SpoVG and a nanobody: single and paired changes across the binding loops

The target was a bacterial SpoVG family protein, and the binder was a nanobody; residues in both are numbered sequentially along the chains shown.

Target sequence: MNIEITSFTPYQKNTTLQGFLAVRLTEPGLEIRDIALHQKDGNRWLQLPAKPYKKASGGKGWSYILNFYEKERFQQFQSVTLEALDAFQRKDKGNKNDTKVQPNLF

Starting binder, the first baseline: QVQLVESGGGLVQAGGSLRLSCAASGALSDLDDVTWFRQAPGKEREFVAAVEISDGDTTYLPSVKGRFTISRDNAKNTVYLQMSSLKPEDTAVYYCGGIWEDDDTGLPQLLYWGQGTQVTVSS

Modelled complex:
Amino acid sequence: MNIEITSFTPYQKNTTLQGFLAVRLTEPGLEIRDIALHQKDGNRWLQLPAKPYKKASGGKGWSYILNFYEKERFQQFQSVTLEALDAFQRKDKGNKNDTKVQPNLF
Amino acid sequence: QVQLVESGGGLVQAGGSLRLSCAASGALSDLDDVTWFRQAPGKEREFVAAVEISDGDTTYLPSVKGRFTISRDNAKNTVYLQMSSLKPEDTAVYYCGGIWEDDDTGLPQLLYWGQGTQVTVSS
């Protein structure tokens, strides 16, 4: 499974949510945005984007419109994506900076 | 279902002020959190400020703390980002996002980004 990280947006609150990422699954030519990265007690996992819904009780939940219908495929997706994200973040933080800021165009 | 729309961007001189608005189409009280992000050209989108809708608790990116204030007006279903002492490095498209927590798992997820509003700070 070939996955490219296209962006990562950090979330800086005291929750499991670390941020949001976008990926490209290169073979099907599919891009998925707003994937949530969670971390707790040394464990990381991904949550696919979903629609909100209100339960009959008034409580809040999610309705997933994207699923890997085999759990082994989802496990592979998470493993490959998290490895790619670690590489993406190392490049972003550890690169020697020759990036120029264009002060009048953003 | 709640949707968010940003407004209030524009061109301003360094040292100036702007107030951004994030208007919800539904009840703001349905959200757990509203968060402002920004993205300058060629950079990743970054967290700016968040407000917890239930109690008004706030969190800020360190580089904007003391200059930016996030607030909510539940009667108007709107979250504001008051920006003061603006610098050229604050130039970006500003987005608001709504956070929704599943009541059974407690896990937060992003519901929606707006289309963004451009802020340009000239020297």
């Amino acid at each position: 499974m070939n996955i490219e990280i296209t962006s990562f947006t950090p979330y800086q609150k005291n929750t499991t949510l670390q941020g949001f990422l976008a990926v490209r699954l290169t073979e099907p030519g599919l891009e998925i945005r707003d994937i949530a990265l969670h971390q707790k007690d040394g464990n990381r996992w991904l949550q696919l984007p979903a629609k909100p819904y209100k339960k009959a009780s008034g409580g809040k939940g999610w309705s997933y419109i994207l699923n890997f219908y085999e759990k082994e495929r989802f496990q592979q997706f998470q493993s490959v994506t998290l490895e790619a994200l670690d590489a993406f973040q190392r490049k972003d933080k550890g690169n020697k900076n020759d990036t120029k800021v264009q002060p009048n165009l953003f | 279902q709640v949707q968010l729309v940003e407004s209030g961007g524009g061109l301003v001189q360094a040292g100036g002020s702007l107030r951004l608005s994030c208007a919800a189409s539904g009840a703001l009280s349905d959200l757990d959190d509203v968060t402002w992000f920004r993205q300058a050209p060629g950079k990743e989108r970054e967290f700016v400020a968040a407000v917890e809708i239930s109690d008004g608790d706030t969190t800020y990116l360190p580089s904007v703390k003391g200059r930016f204030t996030i607030s909510r007006d539940n009667a108007k279903n709107t979250v504001y980002l008051q920006m003061s002492s603006l610098k050229p490095e604050d130039t970006a498209v500003y987005y608001c996002g709504g956070i929704w927590e599943d009541d059974d798992t407690g896990l937060p997820q992003l519901l929606y980004w707006g289309q963004g509003t451009q802020v340009t700070v000239s020297s």

Every structure and every binding outcome described here was computed, and none was measured in the laboratory.

The first trial paired two changes in the binder's third binding loop (CDR3), D102W/D103L. In the baseline, D102 made only light contact with target residues K55, K60, G61 and W62, while D103 lay against G59 and K60 and hydrogen-bonded to K60 through both its backbone and its side chain. With D102W/D103L in place, binding to the target was predicted to be weaker than for the baseline, which was kept. Neither new side chain could be placed reliably, so there were no new contacts to read. A likely reason is that two acidic residues near the target's lysines had been replaced by uncharged ones.

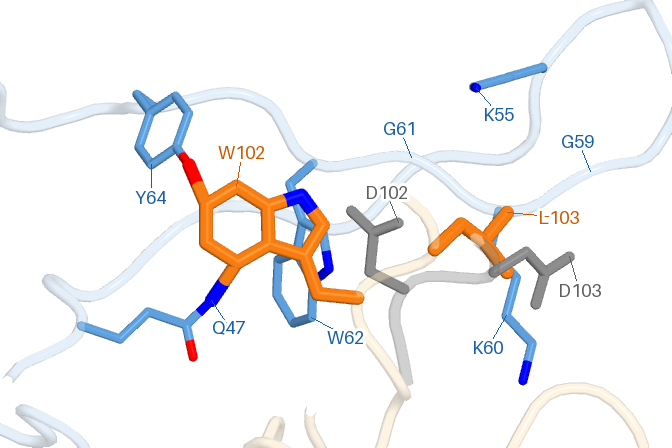
Close-up of D102W/D103L near target residues K55, G59, K60 and W62, with the old side chains gray, the new ones orange and the target's residues blue. Only one of the repeated predictions is pictured each time, with dashes for its possible hydrogen bonds; the discussion ignores those that don't recur across predictions.

The next trial made one change in CDR3, L107Y. The baseline's L107 rested against H38 of the target. Predicted engagement of the target by the L107Y variant persisted essentially unchanged, and the baseline stayed as it was. Y107 touched T16, H38 and W45. Elsewhere, binder residue D33 gained packing against K13, while E44 lost its contact with S7. The tyrosine ring probably suited H38 and W45 as neighbors, but the wider contact brought no predicted gain.

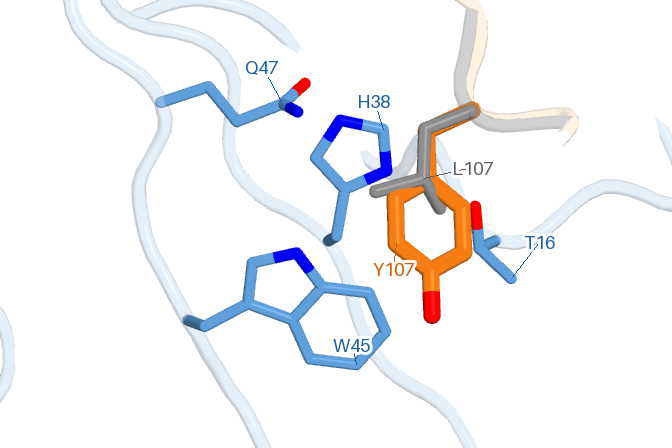
Close-up of L107Y with target residues T16, H38, W45 and Q47.

W100D/E101W followed, again in CDR3. W100 covered P52, K54, K60 and W62 of the target and hydrogen-bonded to the backbone of G61; E101 made only slight contact with K60. Introducing W100D/E101W into the binder greatly decreased its predicted affinity for the target, and the baseline was retained. Neither replacement had a dependable position in the model. The short, charged aspartate probably could not replace the broad nonpolar surface that W100 had laid over P52 and W62, though the share due to E101W is unknown.

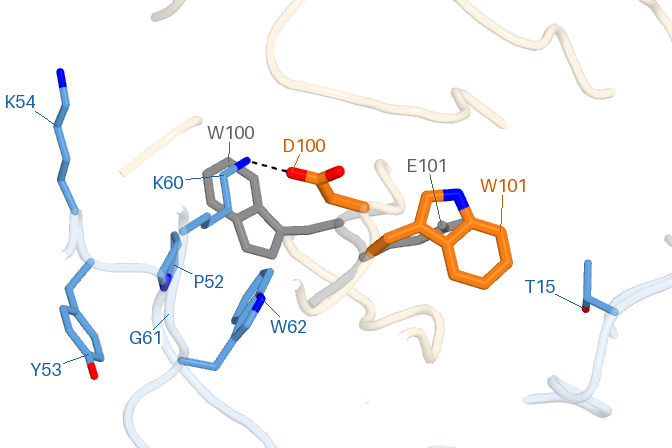
Close-up of W100D/E101W with target residues P52, K54, K60, G61 and W62.

The fourth trial combined D103Y/L110W. D103 had the contacts with G59 and K60 already described, and L110, near the end of CDR3, sat against F20 and D34. On the matter of D103Y/L110W, predicted binding suffered, and the change was not carried forward. Y103 kept its packing and the backbone pairing with K60 but lost the side-chain hydrogen bond. W110 left F20 and D34 for A50, P52 and W62, and hydrogen-bonded to the backbone of A50. Around it, W100 gained contact with Y53, and L111 exchanged P52 for F20; L107 lost H38, and P108 lost L17. Tryptophan was probably too large for the place leucine had filled.

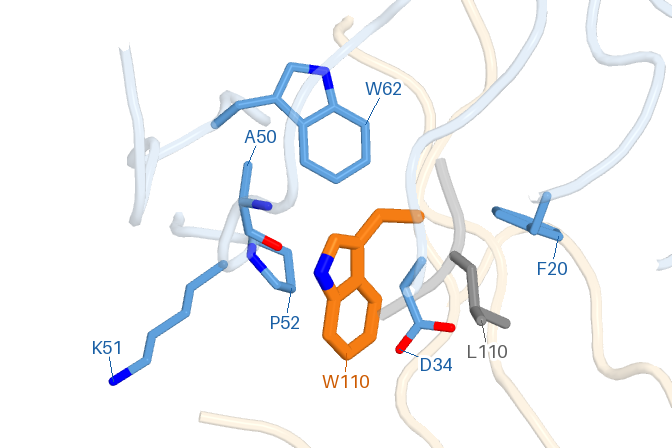
Close-up of L110W with target residues F20, D34, A50, P52 and W62.

D33G/T35Y moved the changes to the first binding loop (CDR1). D33 hydrogen-bonded to Y11 and formed a salt bridge with K13, both on the target; T35 lay against Y11. With D33G/T35Y in place, predicted binding to the target was far weaker than for the baseline, which remained in use. The new residues had no trustworthy placement. Glycine has no side chain with which to answer the charge of K13, which may explain part of the loss; the effect of T35Y cannot be separated from it.

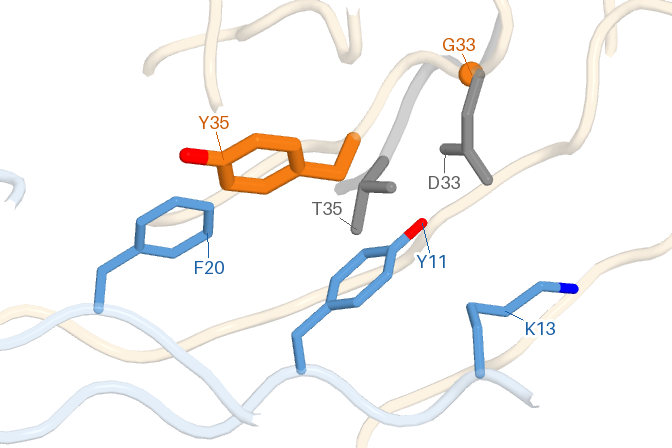
Close-up of D33G/T35Y with target residues Y11, K13 and F20.

The trial of D33S/L107I returned to two positions already seen: D33, with its bonds to Y11 and K13, and L107, against H38. Predicted engagement of the target by the D33S/L107I variant waned, and the baseline was unchanged. S33 made only a glancing contact with Y11, and I107 touched H38, Q47 and W62 lightly. Binder residue D57 formed a new salt bridge with K13, and E52 packed against the same lysine, while P108 lost L17. Serine is polar but uncharged, so it probably could not replace D33's attraction to K13, even with other acids nearby.

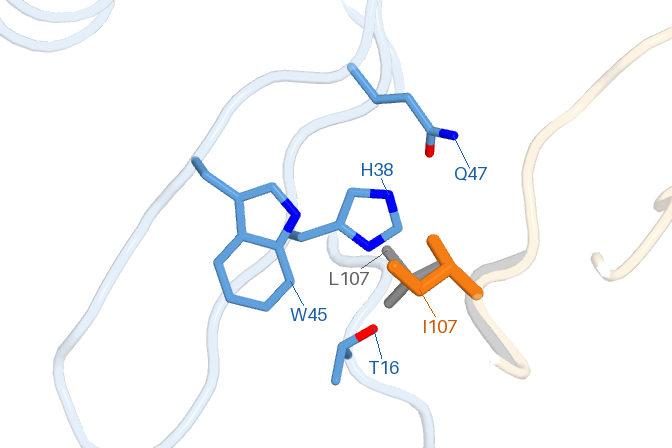
Close-up of L107I with target residues T16, H38, W45 and Q47.

D103E/L110P came next, at the position facing G59 and K60 and the one facing F20 and D34. Introducing D103E/L110P into the binder decreased its predicted affinity for the target, and neither change was kept. E103 reached K55, forming a salt bridge, and also contacted G59 and hydrogen-bonded to S57; its backbone pairing with K60 survived, but its side-chain bond to K60 did not. P110 kept F20 and lost D34, while D30 gained a backbone hydrogen bond to K60. The smaller proline may have filled its site less well, but the contacts alone do not settle the cause.

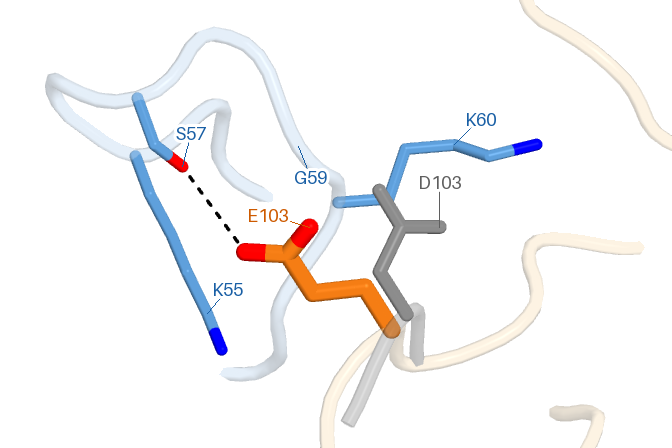
Close-up of D103E with target residues K55, S57, G59 and K60.

In D104K/L110E, both changes altered charge. D104 had formed a salt bridge with K55 of the target, and L110 had packed against F20 and D34. On the matter of D104K/L110E, predicted binding suffered badly, and the baseline was kept. No firm position emerged for either new side chain. Each change set like charges near one another, lysine by K55 and glutamate by D34, and this repulsion is a plausible reason for the loss.

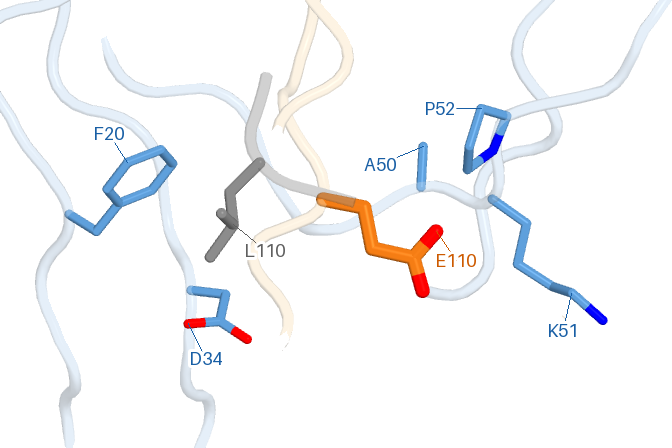
Close-up of L110E with target residues F20, D34, A50, K51 and P52.

W100Y/Q109A changed two CDR3 residues with broad contacts: W100, over P52, K54, K60 and W62, and Q109, against A36, Q47 and W62 with a hydrogen bond to the backbone of L48. With W100Y/Q109A in place, predicted binding to the target was about the same as for the baseline, which stayed. Y100 held P52, K60 and W62, and A109 met L17 and F20. The whole binder shifted, however: D33 and E44 gained packing against Y11 and D92, and R45 gained a hydrogen bond to T9, while D30, T35 and E44 lost K54, Y11 and S7. Tyrosine probably preserved much of tryptophan's aromatic contact, but the shift prevents a finer account.

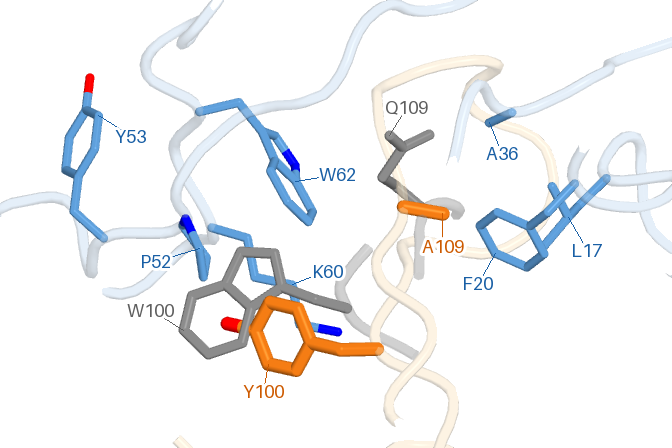
Close-up of W100Y/Q109A with target residues L17, F20, P52, K60 and W62.

W100M/L111A again involved W100, now with L111, which lay against P52. Predicted engagement of the target by the W100M/L111A variant intensified, and it became the new baseline. M100 kept P52, K60 and W62 but gave up K54 and the bond to G61. A111 touched P52 and W62, and neighboring Y112 gained P52. Smaller or more flexible nonpolar side chains may have fitted this surface more closely, though the two changes were not tested apart.

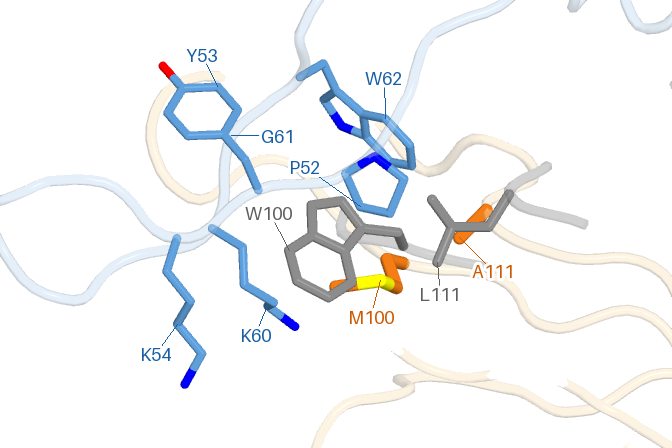
Close-up of W100M/L111A with target residues P52, K54, K60, G61 and W62.

On that baseline, Q109R/L110I was tried. Q109 packed against Q47 and W62 and bonded to the backbone of L48; L110 lay against F20 and D34. Introducing Q109R/L110I into the binder increased its predicted affinity for the target, and both changes were carried forward. R109 kept the old contacts and added packing and a hydrogen bond to Y64, while I110 kept F20 and D34. E101 gained a backbone hydrogen bond to K60, although D103 lost G59 and its side-chain bond to K60, and D104 lost its salt bridge with K55. Arginine's greater length probably helped it reach Y64, but the gain belongs to the pair.

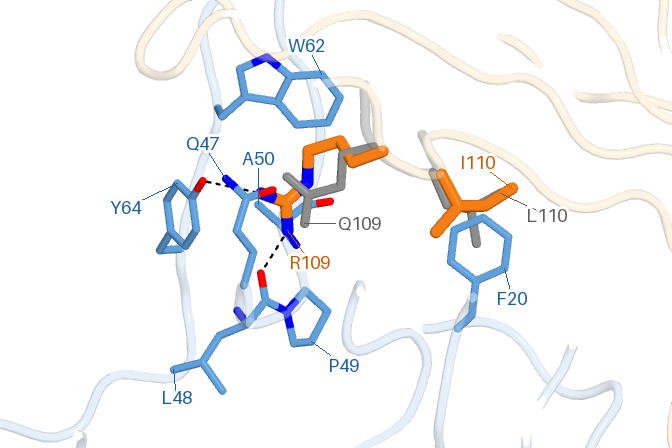
Close-up of Q109R/L110I with target residues F20, Q47, L48, W62 and Y64.

P108L was a lone change in CDR3, where P108 rested against L17 of the target. On the matter of P108L, predicted binding improved, and the variant became the baseline. L108 covered T15 as well as L17, and its backbone hydrogen-bonded to H38. The larger, more flexible nonpolar side chain probably covered more of the target here.

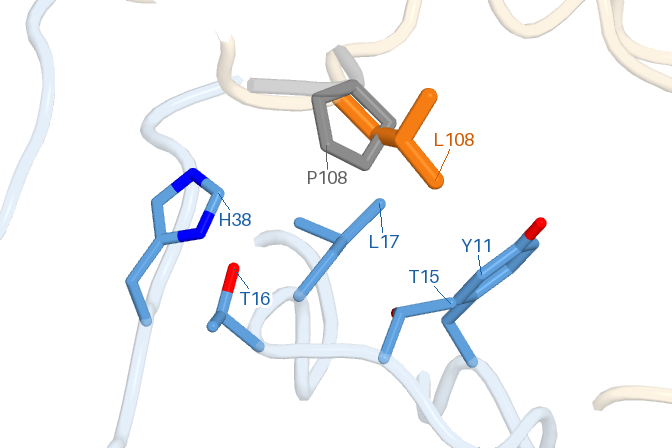
Close-up of P108L with target residues Y11, T15, T16, L17 and H38.

D102R reversed a charge. In the current baseline, D102 packed against W62 and hydrogen-bonded to Y64. With D102R in place, predicted binding to the target was far weaker than for the baseline, which was retained. Yet R102 packed against both W62 and Y64 and kept the hydrogen bond to Y64, so the listed contacts do not explain the loss. Placing a positive charge near the target's lysines may be the cause.

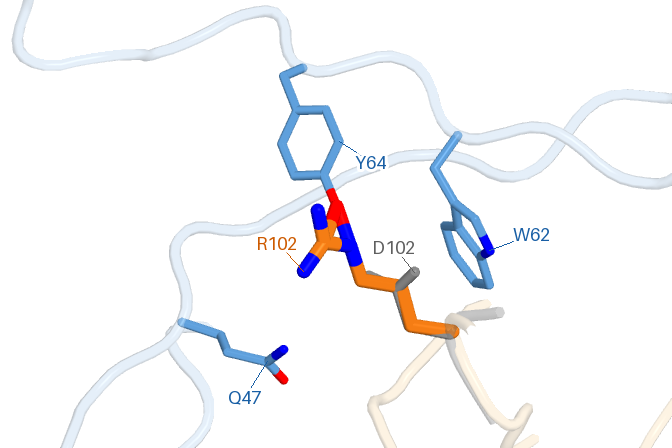
Close-up of D102R with target residues Q47, W62 and Y64.

E52D shortened an acidic side chain in the second binding loop (CDR2), where E52 formed a salt bridge with K13 of the target. Predicted engagement of the target by the E52D variant persisted at about the same level, and the baseline did not change. D52 made no lasting contact with the target, presumably because its side chain was shorter. D33 also served K13, which may be why the loss cost little.

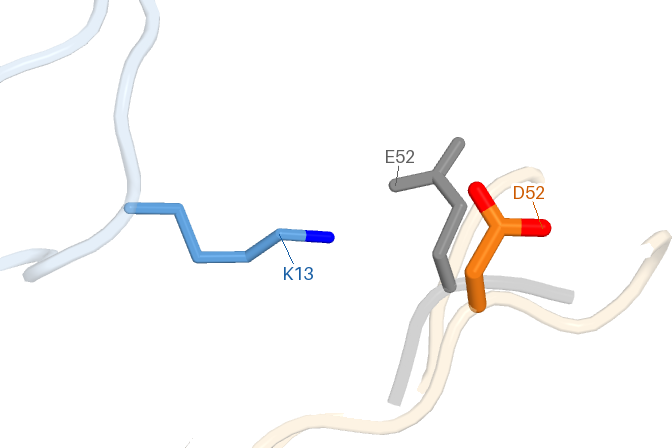
Close-up of E52D with target residue K13.

M100Q revisited position 100, where M100 touched P52, K60 and W62. Introducing M100Q into the binder left its predicted affinity for the target about the same, and methionine was kept. Q100 touched only W62, and E101 lost its backbone bond to K60. These contacts suggest a loss that the prediction did not show, and they do not explain why.

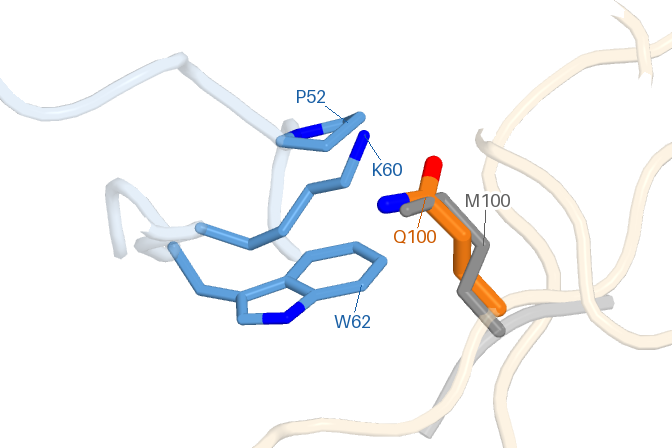
Close-up of M100Q with target residues P52, K60 and W62.

I99P/D103R changed both ends of a short CDR3 stretch. I99 lay against Y11 and F20 of the target; D103 packed against K60 and formed a salt bridge with it. On the matter of I99P/D103R, predicted binding suffered severely, and the baseline stood. P99 had only a faint contact with Y11, and R103 brushed G59, K60 and W62. D30 gained a backbone bond to K60, but F37 lost F20 and E101 lost K60. Arginine beside K60 sets like charges together, a probable part of the loss, though I99P may also have contributed.

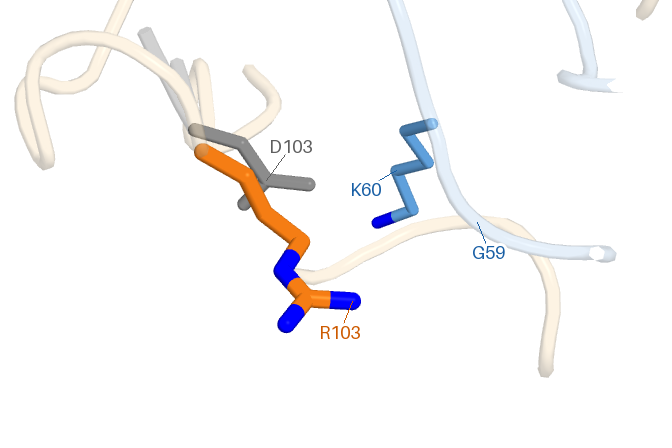
Close-up of D103R with target residues G59 and K60.

The best design overall was therefore the P108L variant, which also carried W100M, L111A, Q109R and L110I. It was predicted to bind far more strongly than the starting design.

Final binder sequence: QVQLVESGGGLVQAGGSLRLSCAASGALSDLDDVTWFRQAPGKEREFVAAVEISDGDTTYLPSVKGRFTISRDNAKNTVYLQMSSLKPEDTAVYYCGGIMEDDDTGLLRIAYWGQGTQVTVSS

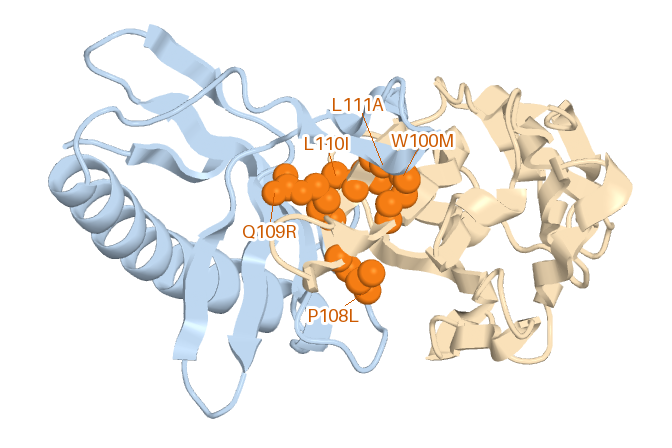
The whole final complex, with the target pale blue, the binder pale orange and the side chains that differ from the starting design shown as orange spheres.

Taken together, the predictions favor a binder that meets this target with acids around its lysines and nonpolar side chains between them. At position 33, aspartate facing K13 and Y11 is favored, since both variants without it fell, though each carried a second change. Position 52 is more forgiving. At 102 and 103, acidic residues suit the surface near K55 and K60; D102R alone was strongly disfavored, and every replacement at 103 accompanied a loss, always with a partner change. Position 100 should cover P52 and W62: methionine served best, glutamine alone matched it, and aspartate appeared in a much weaker pair. Position 108 gained from leucine over L17 and T15, the clearest single improvement. Position 110 favors a medium-sized nonpolar side chain, leucine or isoleucine, against F20 and D34; tryptophan, proline and glutamate all appeared in weaker pairs. Arginine at 109 and alanine at 111 belonged to improved pairs, so their separate worth remains open. Above all, the predictions advise against placing positive charge beside the target's lysines.